The target is a nucleotidyltransferase family protein from Devosia sp.

Target sequence: MRLRFGRPAIIRTIDTPWVPRRALGEVPEAALEALTLAIEALEEAGARPWVTYGTLLGMVPEGRLLPHDDDIDLAVSSGADAAGIATAMTARGFVANSEERDARGVTKQKFERGAILVELFFVRQAGRWWTDLSRAGDYSVLYSTHPPVEIVRRRHGGLELPVPAATEAYLAHCYGPDWRRPVTVWSWFLSPPNVELWLHWRDVYWFYRQRRRFLKRLAKA

Starting binder: DDDDDDDNDFDDKFWRLFFEYKGKFTRNQWKALLTLLLFYKSGQISEAYVQKELEKFLKEVKKR

This is the structural model for those sequences.
């Protein structure tokens, strides 16, 4: 973790609250349809997408998305046309959920289709590394690294999907050398090795205030 | 200040977990927990989602 100072690095321009997901008997079919439509939309908008993170991980061991994972993770180059993407996604029945941006442009977009959430990570070059940024709280940032990606099409469960050519090395970078072991859904928030939390002092102060409030309530009880 | 006493179950669950397991969290568990709470604070995730994830986190911490 790293401590930050200064103004908020990432702001949200669209902000729809997270909607709880249901355990879904038909999530695999709906998720595969959403995946196909999202890839078509991104390619129509001139973006070069690849399947990443949990969605890519779920494809390698069992040839399908995990039953309890209703989120689809796609990455695009940071130069991708975010407005064109939103237009193409909307034309395919997606609804914009959120959009995040910093001084250099869009960092993330999220879209809903039924119970399926599609998360688009805008991956940008930072020196010799590739990174995506996510807003964490009001001021803090998740900083996530990617190895360089050569995109190839690979057949998976009857679909041709854009994936990193070095899929195993990509997953080892994101999840560590033991990435082949099944990861339970709870472990996504154990912070993958490729993720660093840049914790802002204002968010630290918020934690401090919540601790003080709790201790005051305890003293009154 | 008047609504500060509405007893948000999430805040109390977090601080009970914090006091009970403070010395047992790994660095990655701290990162995950703080990230989850920040997402809740900013409205990036719902309280119901946070409570479910906190329960899973607590079960994993309790395994040892």
């Amino acid at each position: 973790m790293r401590l930050r100072f200064g103004r908020p690095a990432i702001i949200r321009t669209i902000d729809t609250p997270w909607v709880p997901r249901r355990a879904l008997g038909e999530v695999p079919e709906a998720a595969l349809e959403a995946l196909t439509l999202a890839i078509e939309a991104l390619e129509e908008a001139g973006a070069r997408p690849w399947v990443t993170y949990g969605t890519l991980l779920g494809m390698v061991p069992e040839g399908r998305l995990l039953p309890h994972d209703d989120d689809i993770d796609l990455a695009v180059s940071s130069g991708a046309d975010a407005a064109g993407i939103a237009t193409a996604m909307t034309a395919r029945g997606f609804v914009a959920n959120s959009e995040e941006r910093d001084a250099r442009g869009v960092t993330k977009q999220k879209f809903e289709r039924g119970a399926i959430l599609v998360e688009l990570f805008f991956v940008r070059q930072a020196g010799r590394w590739w990174t995506d940024l996510s807003r964490a709280g009001d001021y803090s940032v998740l900083y996530s690294t990617h190895p360089p990606v050569e995109i190839v099409r690979r057949r998976h469960g009857g679909l041709e999907l854009p994936v990193p050519a070095a899929t195993e090395a990509y997953l080892a970078h994101c999840y560590g050398p033991d990435w082949r072991r099944p990861v339970t859904v709870w472990s996504w928030f154990l912070s993958p090795p490729n993720v660093e939390l840049w914790l802002h002092w204002r968010d630290v102060y918020w934690f401090y205030r919540q601790r003080r409030r709790f201790l005051k309530r305890l003293a009154k009880a | 200040d008047d609504d500060d006493d509405d007893d948000n179950d999430f805040d109390d669950k977090f601080w009970r977990l914090f006091f009970e397991y403070k010395g047992k969290f790994t660095r990655n568990q701290w990162k995950a927990l703080l990230t989850l709470l920040l997402f809740y604070k900013s409205g990036q995730i719902s309280e119901a989602y946070v409570q479910k994830e906190l329960e899973k986190f607590l079960k994993e911490v309790k395994k040892r």

All structures and outcomes here were computed, not measured, with each effect judged by comparing predicted interfaces.

## Mutant 1: positions 30, 34 and 39

Trp30Phe, Leu34Met and Phe39Met, all in the binder's third helix, were together predicted to stabilize the complex, and became the running best. Met34 kept target Phe207 and exchanged Met1 for Leu197 and Leu199, while Met39 exchanged target Leu142 for Phe189. Phe30 made no lasting contact. Flexible methionines may suit this hydrophobic surface, though no mutation was isolated.

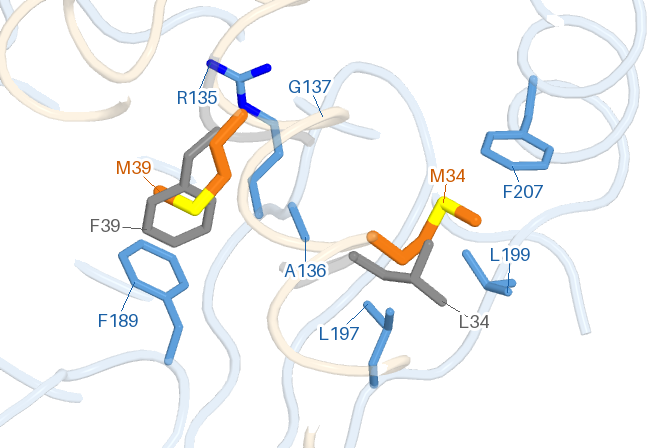
Phe39Met and Leu34Met near target Phe189, Leu197 and Phe207, with old side chains gray, new ones orange and target residues blue. Each close-up shows one of several predicted models, with close polar atoms joined by dashes; the text counts only contacts that most of the models share.

## Mutant 2: position 6

Asp6Phe, in the first helix, left predicted affinity essentially unchanged and was not kept. The ring still lay against target Arg213 but gave up the aspartate's salt bridge, which therefore seemed dispensable.

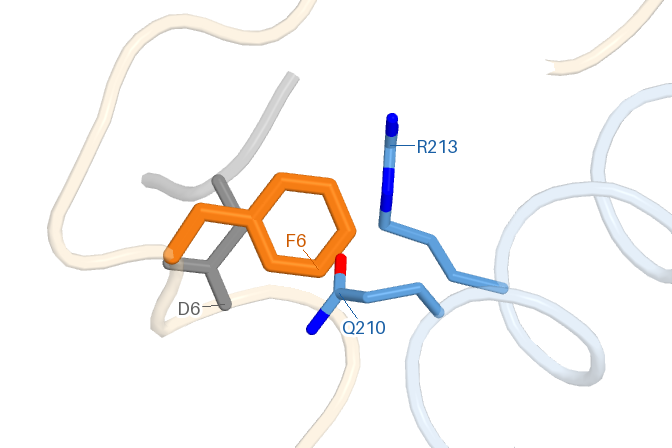
Asp6Phe beside target Gln210 and Arg213.

## Mutant 3: positions 6, 44 and 53

With Asp6Phe, Gln44Arg and Glu53Tyr, predicted affinity fell, and the set was dropped. In a binder loop, Arg44 paired with target Glu100 but approached the positive Lys110 and lost a hydrogen bond to Gly137. Phe6 moved to target Phe214 and Arg217, and Tyr53 to Val185 and Ser187. The whole binder shifted, obscuring the cause.

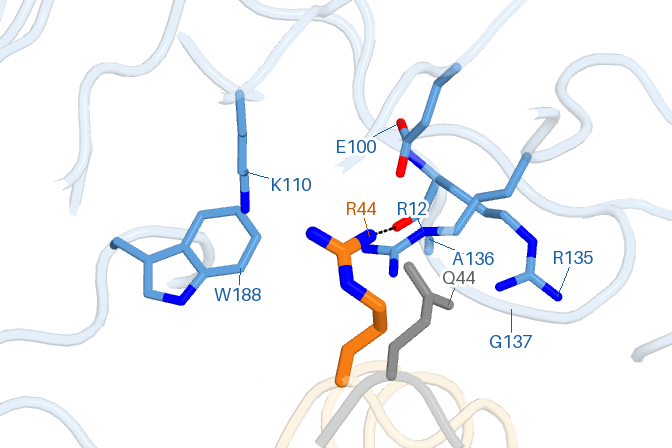
Gln44Arg among target Glu100, Lys110 and Arg135.

## Mutant 4: positions 31 and 49

Lys31Asn with Tyr49Phe was predicted to destabilize the complex severely and was discarded. Lys31 had touched target Leu197 and hydrogen-bonded to the Val195 backbone, while Tyr49, in the fourth helix, had rested on target Phe189. The mutant could not be placed reliably, and either change might have been responsible.

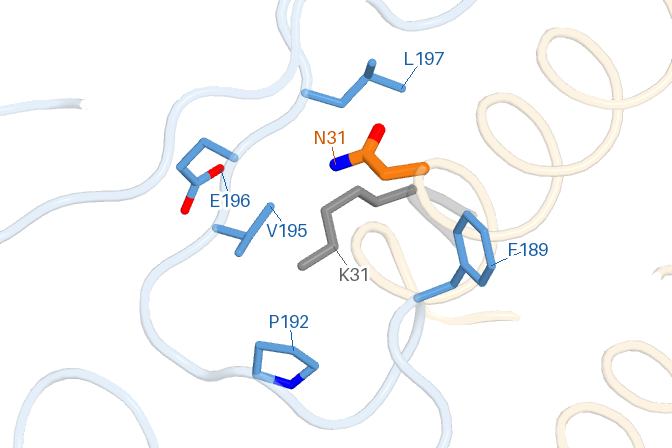
Lys31Asn overlaid on the earlier pose, near target Val195 and Leu197.

## Mutant 5: positions 5, 15 and 44

The combination of Asp5Met, Trp15Leu and Gln44Arg was expected to be a much weaker binder and was set aside. In the second helix, Trp15 had spanned target Phe207, Gln210, Arg211 and Phe214; leucine reached only Gln210 and Phe214. Arg44 neared target Lys108 and Lys110, Met5 stayed off the interface, and the binder moved. Lost packing and charge repulsion were both plausible causes.

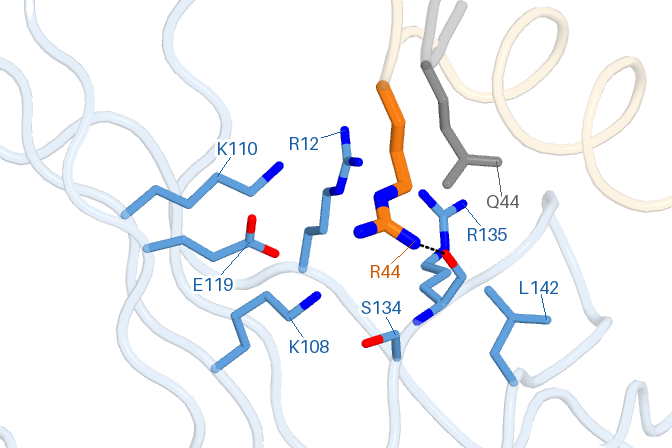
Gln44Arg near target Lys108, Lys110 and Arg135.

## Mutant 6: position 5

Asp5Met alone made no real difference to predicted affinity, so the running best stood. Neither side chain engaged the target, suggesting that the previous loss arose elsewhere.

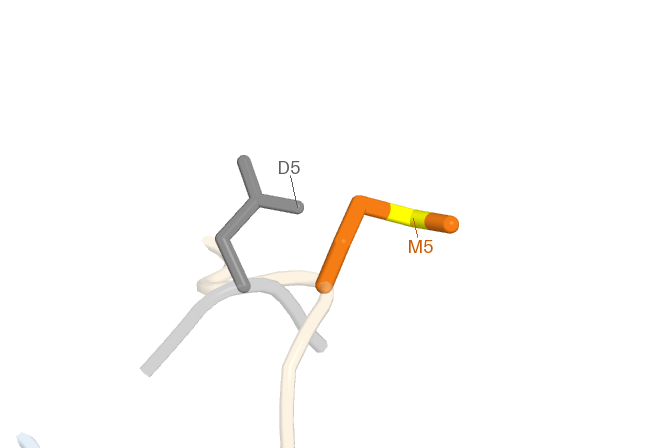
Asp5Met, with the old binder overlaid on the new pose and no target residue near enough to draw.

## Mutant 7: positions 37, 38 and 42

Predicted affinity rose with Leu37Met, Leu38Ile and Ser42Ala, giving a new running best. Along the third helix, Met37 retained target Trp206 and Phe207, Ile38 added target Leu199, and Ala42 added Asp138 to its Gly137 contact. The binder resettled, bringing Phe30 onto target Phe207 and Tyr208, and Lys31 onto target Leu3. The gain may have come from this overall fit.

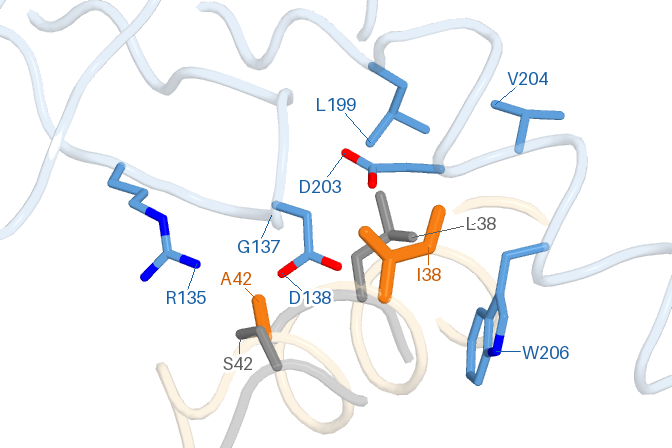
Leu38Ile and Ser42Ala near target Gly137, Asp138, Leu199 and Trp206.

## Mutant 8: positions 14 and 30

Predicted affinity fell sharply with Phe14Tyr and Phe30Lys, which were rejected. Both phenylalanines had leaned on target Phe207, and Phe30 also on Tyr208. No dependable arrangement emerged, perhaps because this aromatic cluster tolerated an added hydroxyl or charge poorly.

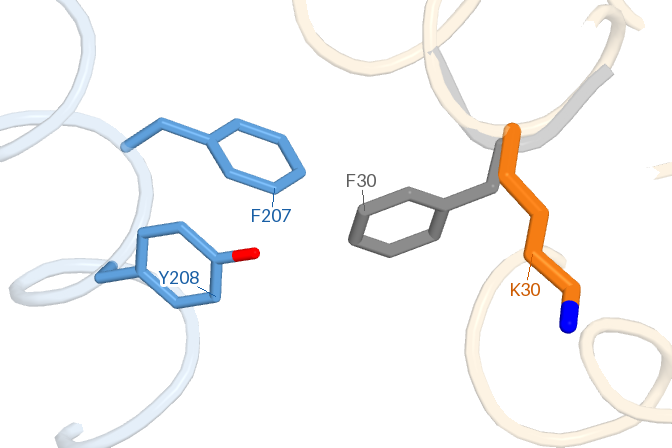
Phe30Lys overlaid on the earlier pose, beside target Phe207 and Tyr208.

## Mutant 9: position 35

Thr35Ser was predicted to destabilize the complex greatly and was not kept. Threonine, in the third helix, had nestled against target Phe189 and Leu197. Serine lacks its methyl group, which probably supplied important hydrophobic contact, although the mutant's placement was too uncertain to show this.

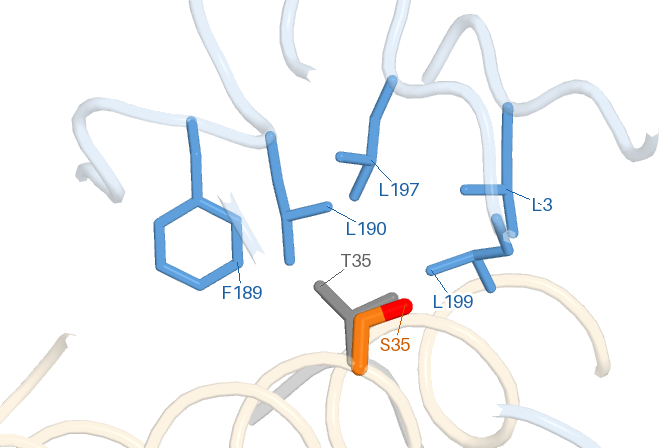
Thr35Ser overlaid on the earlier pose, near target Phe189 and Leu197.

## Mutant 10: positions 22 and 42

Lys22Arg and Ala42Leu gave what was expected to be a far weaker binder, and both were dropped. Arginine preserved a positive loop charge that had sat near target Arg211, while leucine added bulk where alanine had met target Gly137 and Asp138. Crowding was a reasonable guess, but no trustworthy complex was obtained.

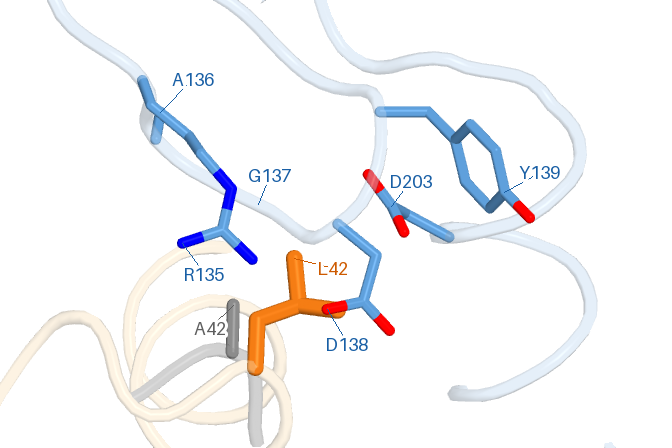
Ala42Leu overlaid on the earlier pose, against target Gly137 and Asp138.

## Mutant 11: positions 34, 35 and 42

Met34Leu, Thr35Val and Ala42Ser lowered predicted affinity, leaving the running best in place. Val35 and Ser42 kept their predecessors' partners, but Leu34 lost target Phe5 and Val204 while gaining Leu199. Binder Phe30 also left target Tyr208, and Lys31 left Leu3. Methionine's longer reach may have mattered, though it was not tested alone.

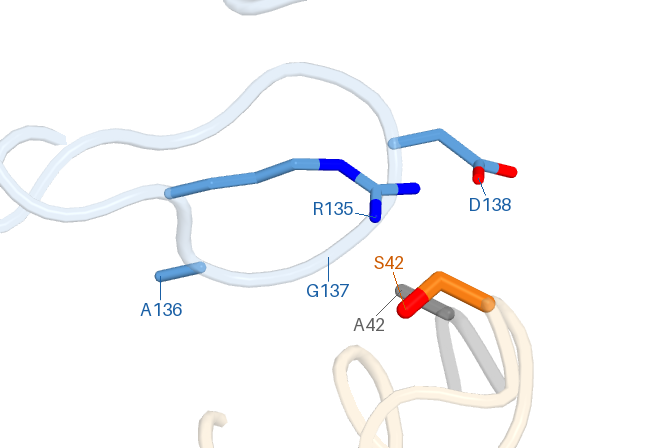
Ala42Ser beside target Gly137 and Asp138.

## Mutant 12: position 44

Gln44Ala was predicted to leave the complex about as stable, and was not adopted. Glutamine had lain along target Arg135 and Ala136, whereas alanine only grazed Arg12 and Arg135. This loop side chain apparently contributed little.

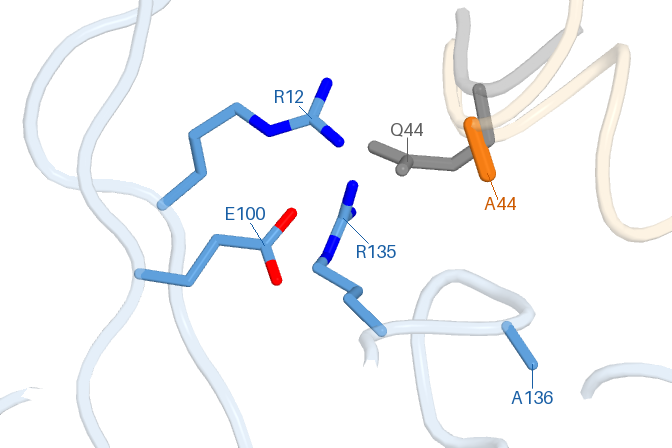
Gln44Ala near target Arg12, Arg135 and Ala136.

## Mutant 13: position 53

Glu53Tyr was predicted to stabilize the complex and became the running best. Glutamate had no persistent partner by this stage. Tyrosine reached from the fourth helix to cover target Val185 and Ser187 and hydrogen-bond to the Ser187 backbone, probably because a ring with a polar tip suits this partly polar loop. The same mutation had failed to help within mutant 3, on an earlier background.

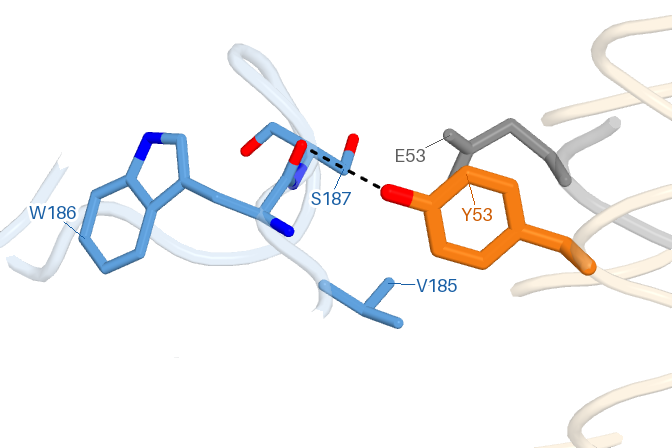
Glu53Tyr against target Val185, Trp186 and Ser187.

## Mutant 14: positions 2, 34 and 56

With Asp2Glu, Met34Trp and Lys56Val, predicted affinity dropped steeply, and none was retained. Glu2 merely brushed target Arg209, and Val56 settled on target Val185. Trp34 reached target Tyr208, while binder Phe30 lost Phe207 and Tyr208, and Ile38 lost Trp206. The large indole may have displaced its neighbours.

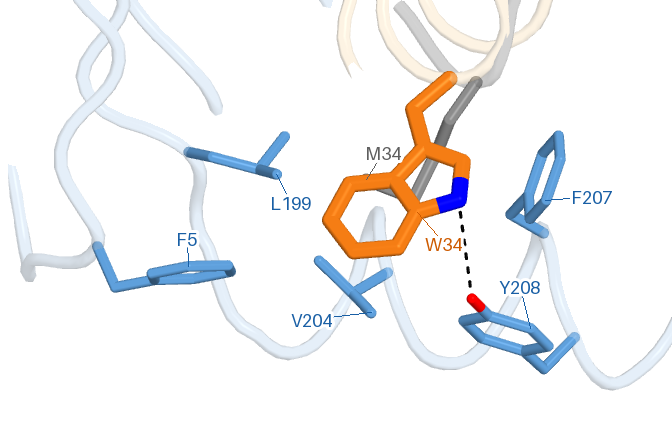
Met34Trp among target Phe5, Leu199, Phe207 and Tyr208.

## Mutant 15: position 15

Trp15Leu alone was expected to make a much weaker binder and was rejected. Leucine held only target Gln210, surrendering Phe207, Arg211 and Phe214, and nearby binder Phe14 and Phe19 also lost contacts. The broad indole seemed to anchor the second helix, which could explain mutant 5 too.

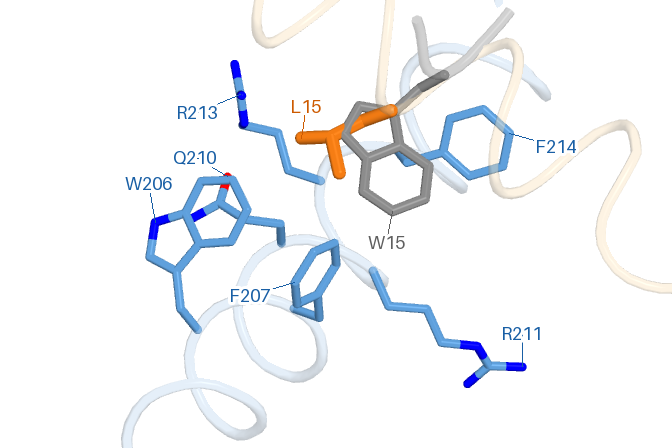
Trp15Leu facing target Phe207, Gln210, Arg211 and Phe214.

## Mutant 16: positions 6 and 49

Asp6Phe with Tyr49Phe raised predicted affinity and was carried forward. Phe6 only skimmed target Arg213, but Phe49 added target Ser187 and Trp188 to its Phe189 contact. Binder Gln44 also regained hydrogen bonds to the target backbone. Removing the hydroxyl may have let ring 49 sit closer, though that change was never isolated.

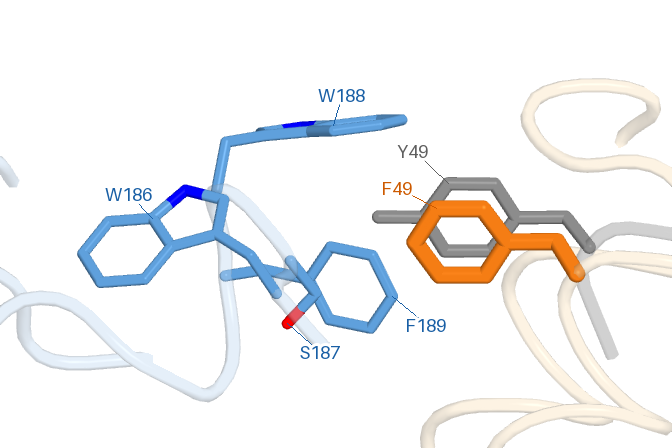
Tyr49Phe beside target Ser187, Trp188 and Phe189.

## Mutant 17: position 44

Predicted affinity held roughly steady with Gln44Arg, which was not kept. Arginine retained the hydrogen bond to the target Arg135 backbone, lost that to Gly137, and approached the positive Lys110 and Arg135 side chains. Such tolerance suggested that it was not the sole cause of the losses in mutants 3 and 5.

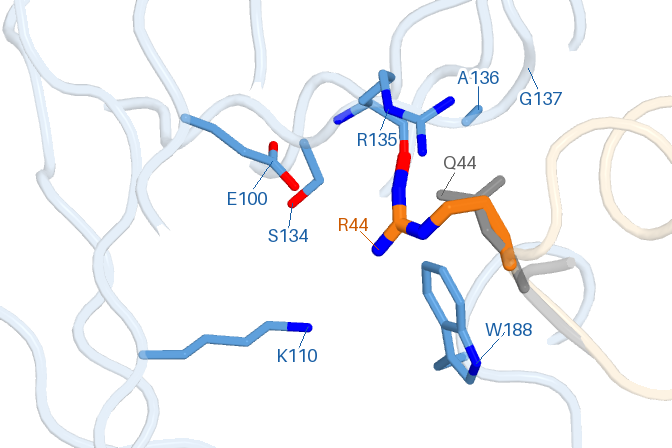
Gln44Arg near target Lys110, Arg135 and Gly137.

## Mutant 18: position 31

Lys31Asn was predicted to destabilize the complex heavily and was discarded. Lysine had rested against target Leu3, and the mutant had no reliable placement. The shorter asparagine may lack the necessary reach or favor the helix less; either could also account for mutant 4.

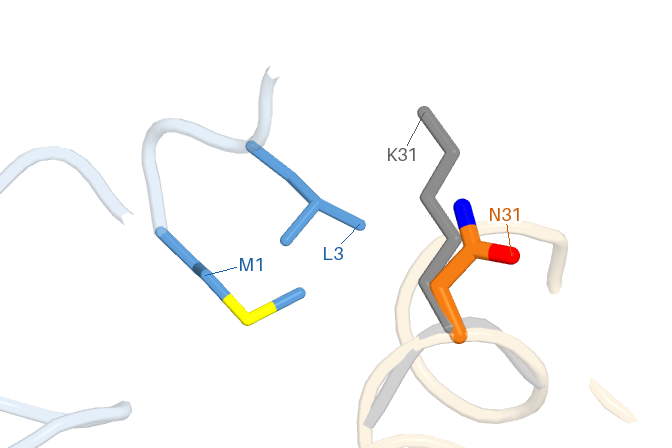
Lys31Asn overlaid on the earlier pose, near target Met1 and Leu3.

## The resulting design

Mutant 16 was the overall best, expected to be a much stronger binder than the start, with a confidently predicted interface. It carried Asp6Phe, Trp30Phe, Leu34Met, Leu37Met, Leu38Ile, Phe39Met, Ser42Ala, Tyr49Phe and Glu53Tyr.

Final binder: DDDDDFDNDFDDKFWRLFFEYKGKFTRNQFKALMTLMIMYKAGQISEAFVQKYLEKFLKEVKKR

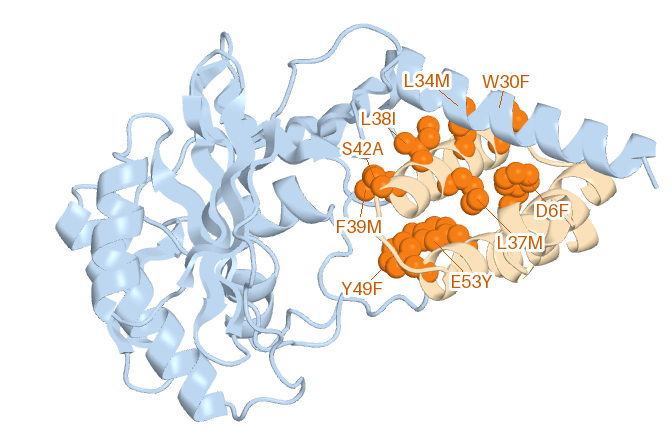
The final complex, with the target pale blue, the binder pale orange and side chains that differ from the start as orange spheres.

The predictions favored a binder that covered two largely hydrophobic regions. On the target helix bearing Trp206, Phe207 and Phe214, they favored tryptophan at binder position 15, phenylalanines at 14 and 30, and medium-sized nonpolar side chains at 34, 37 and 38. Along the target loop from Val185 to Leu190, they favored threonine at 35, methionine at 39, phenylalanine at 49 and tyrosine at 53. Lysine was preferred at 31, and a small residue at 42, facing target Gly137. Binder positions 5, 6 and 44 tolerated change.

The clearest things to avoid were the shorter side chains tried at 15, 31 and 35, each of which alone sharply lowered predicted affinity. Extra bulk at 34 or 42 and added polarity at 14 or 30 also looked unfavorable, though these were tested only in combinations.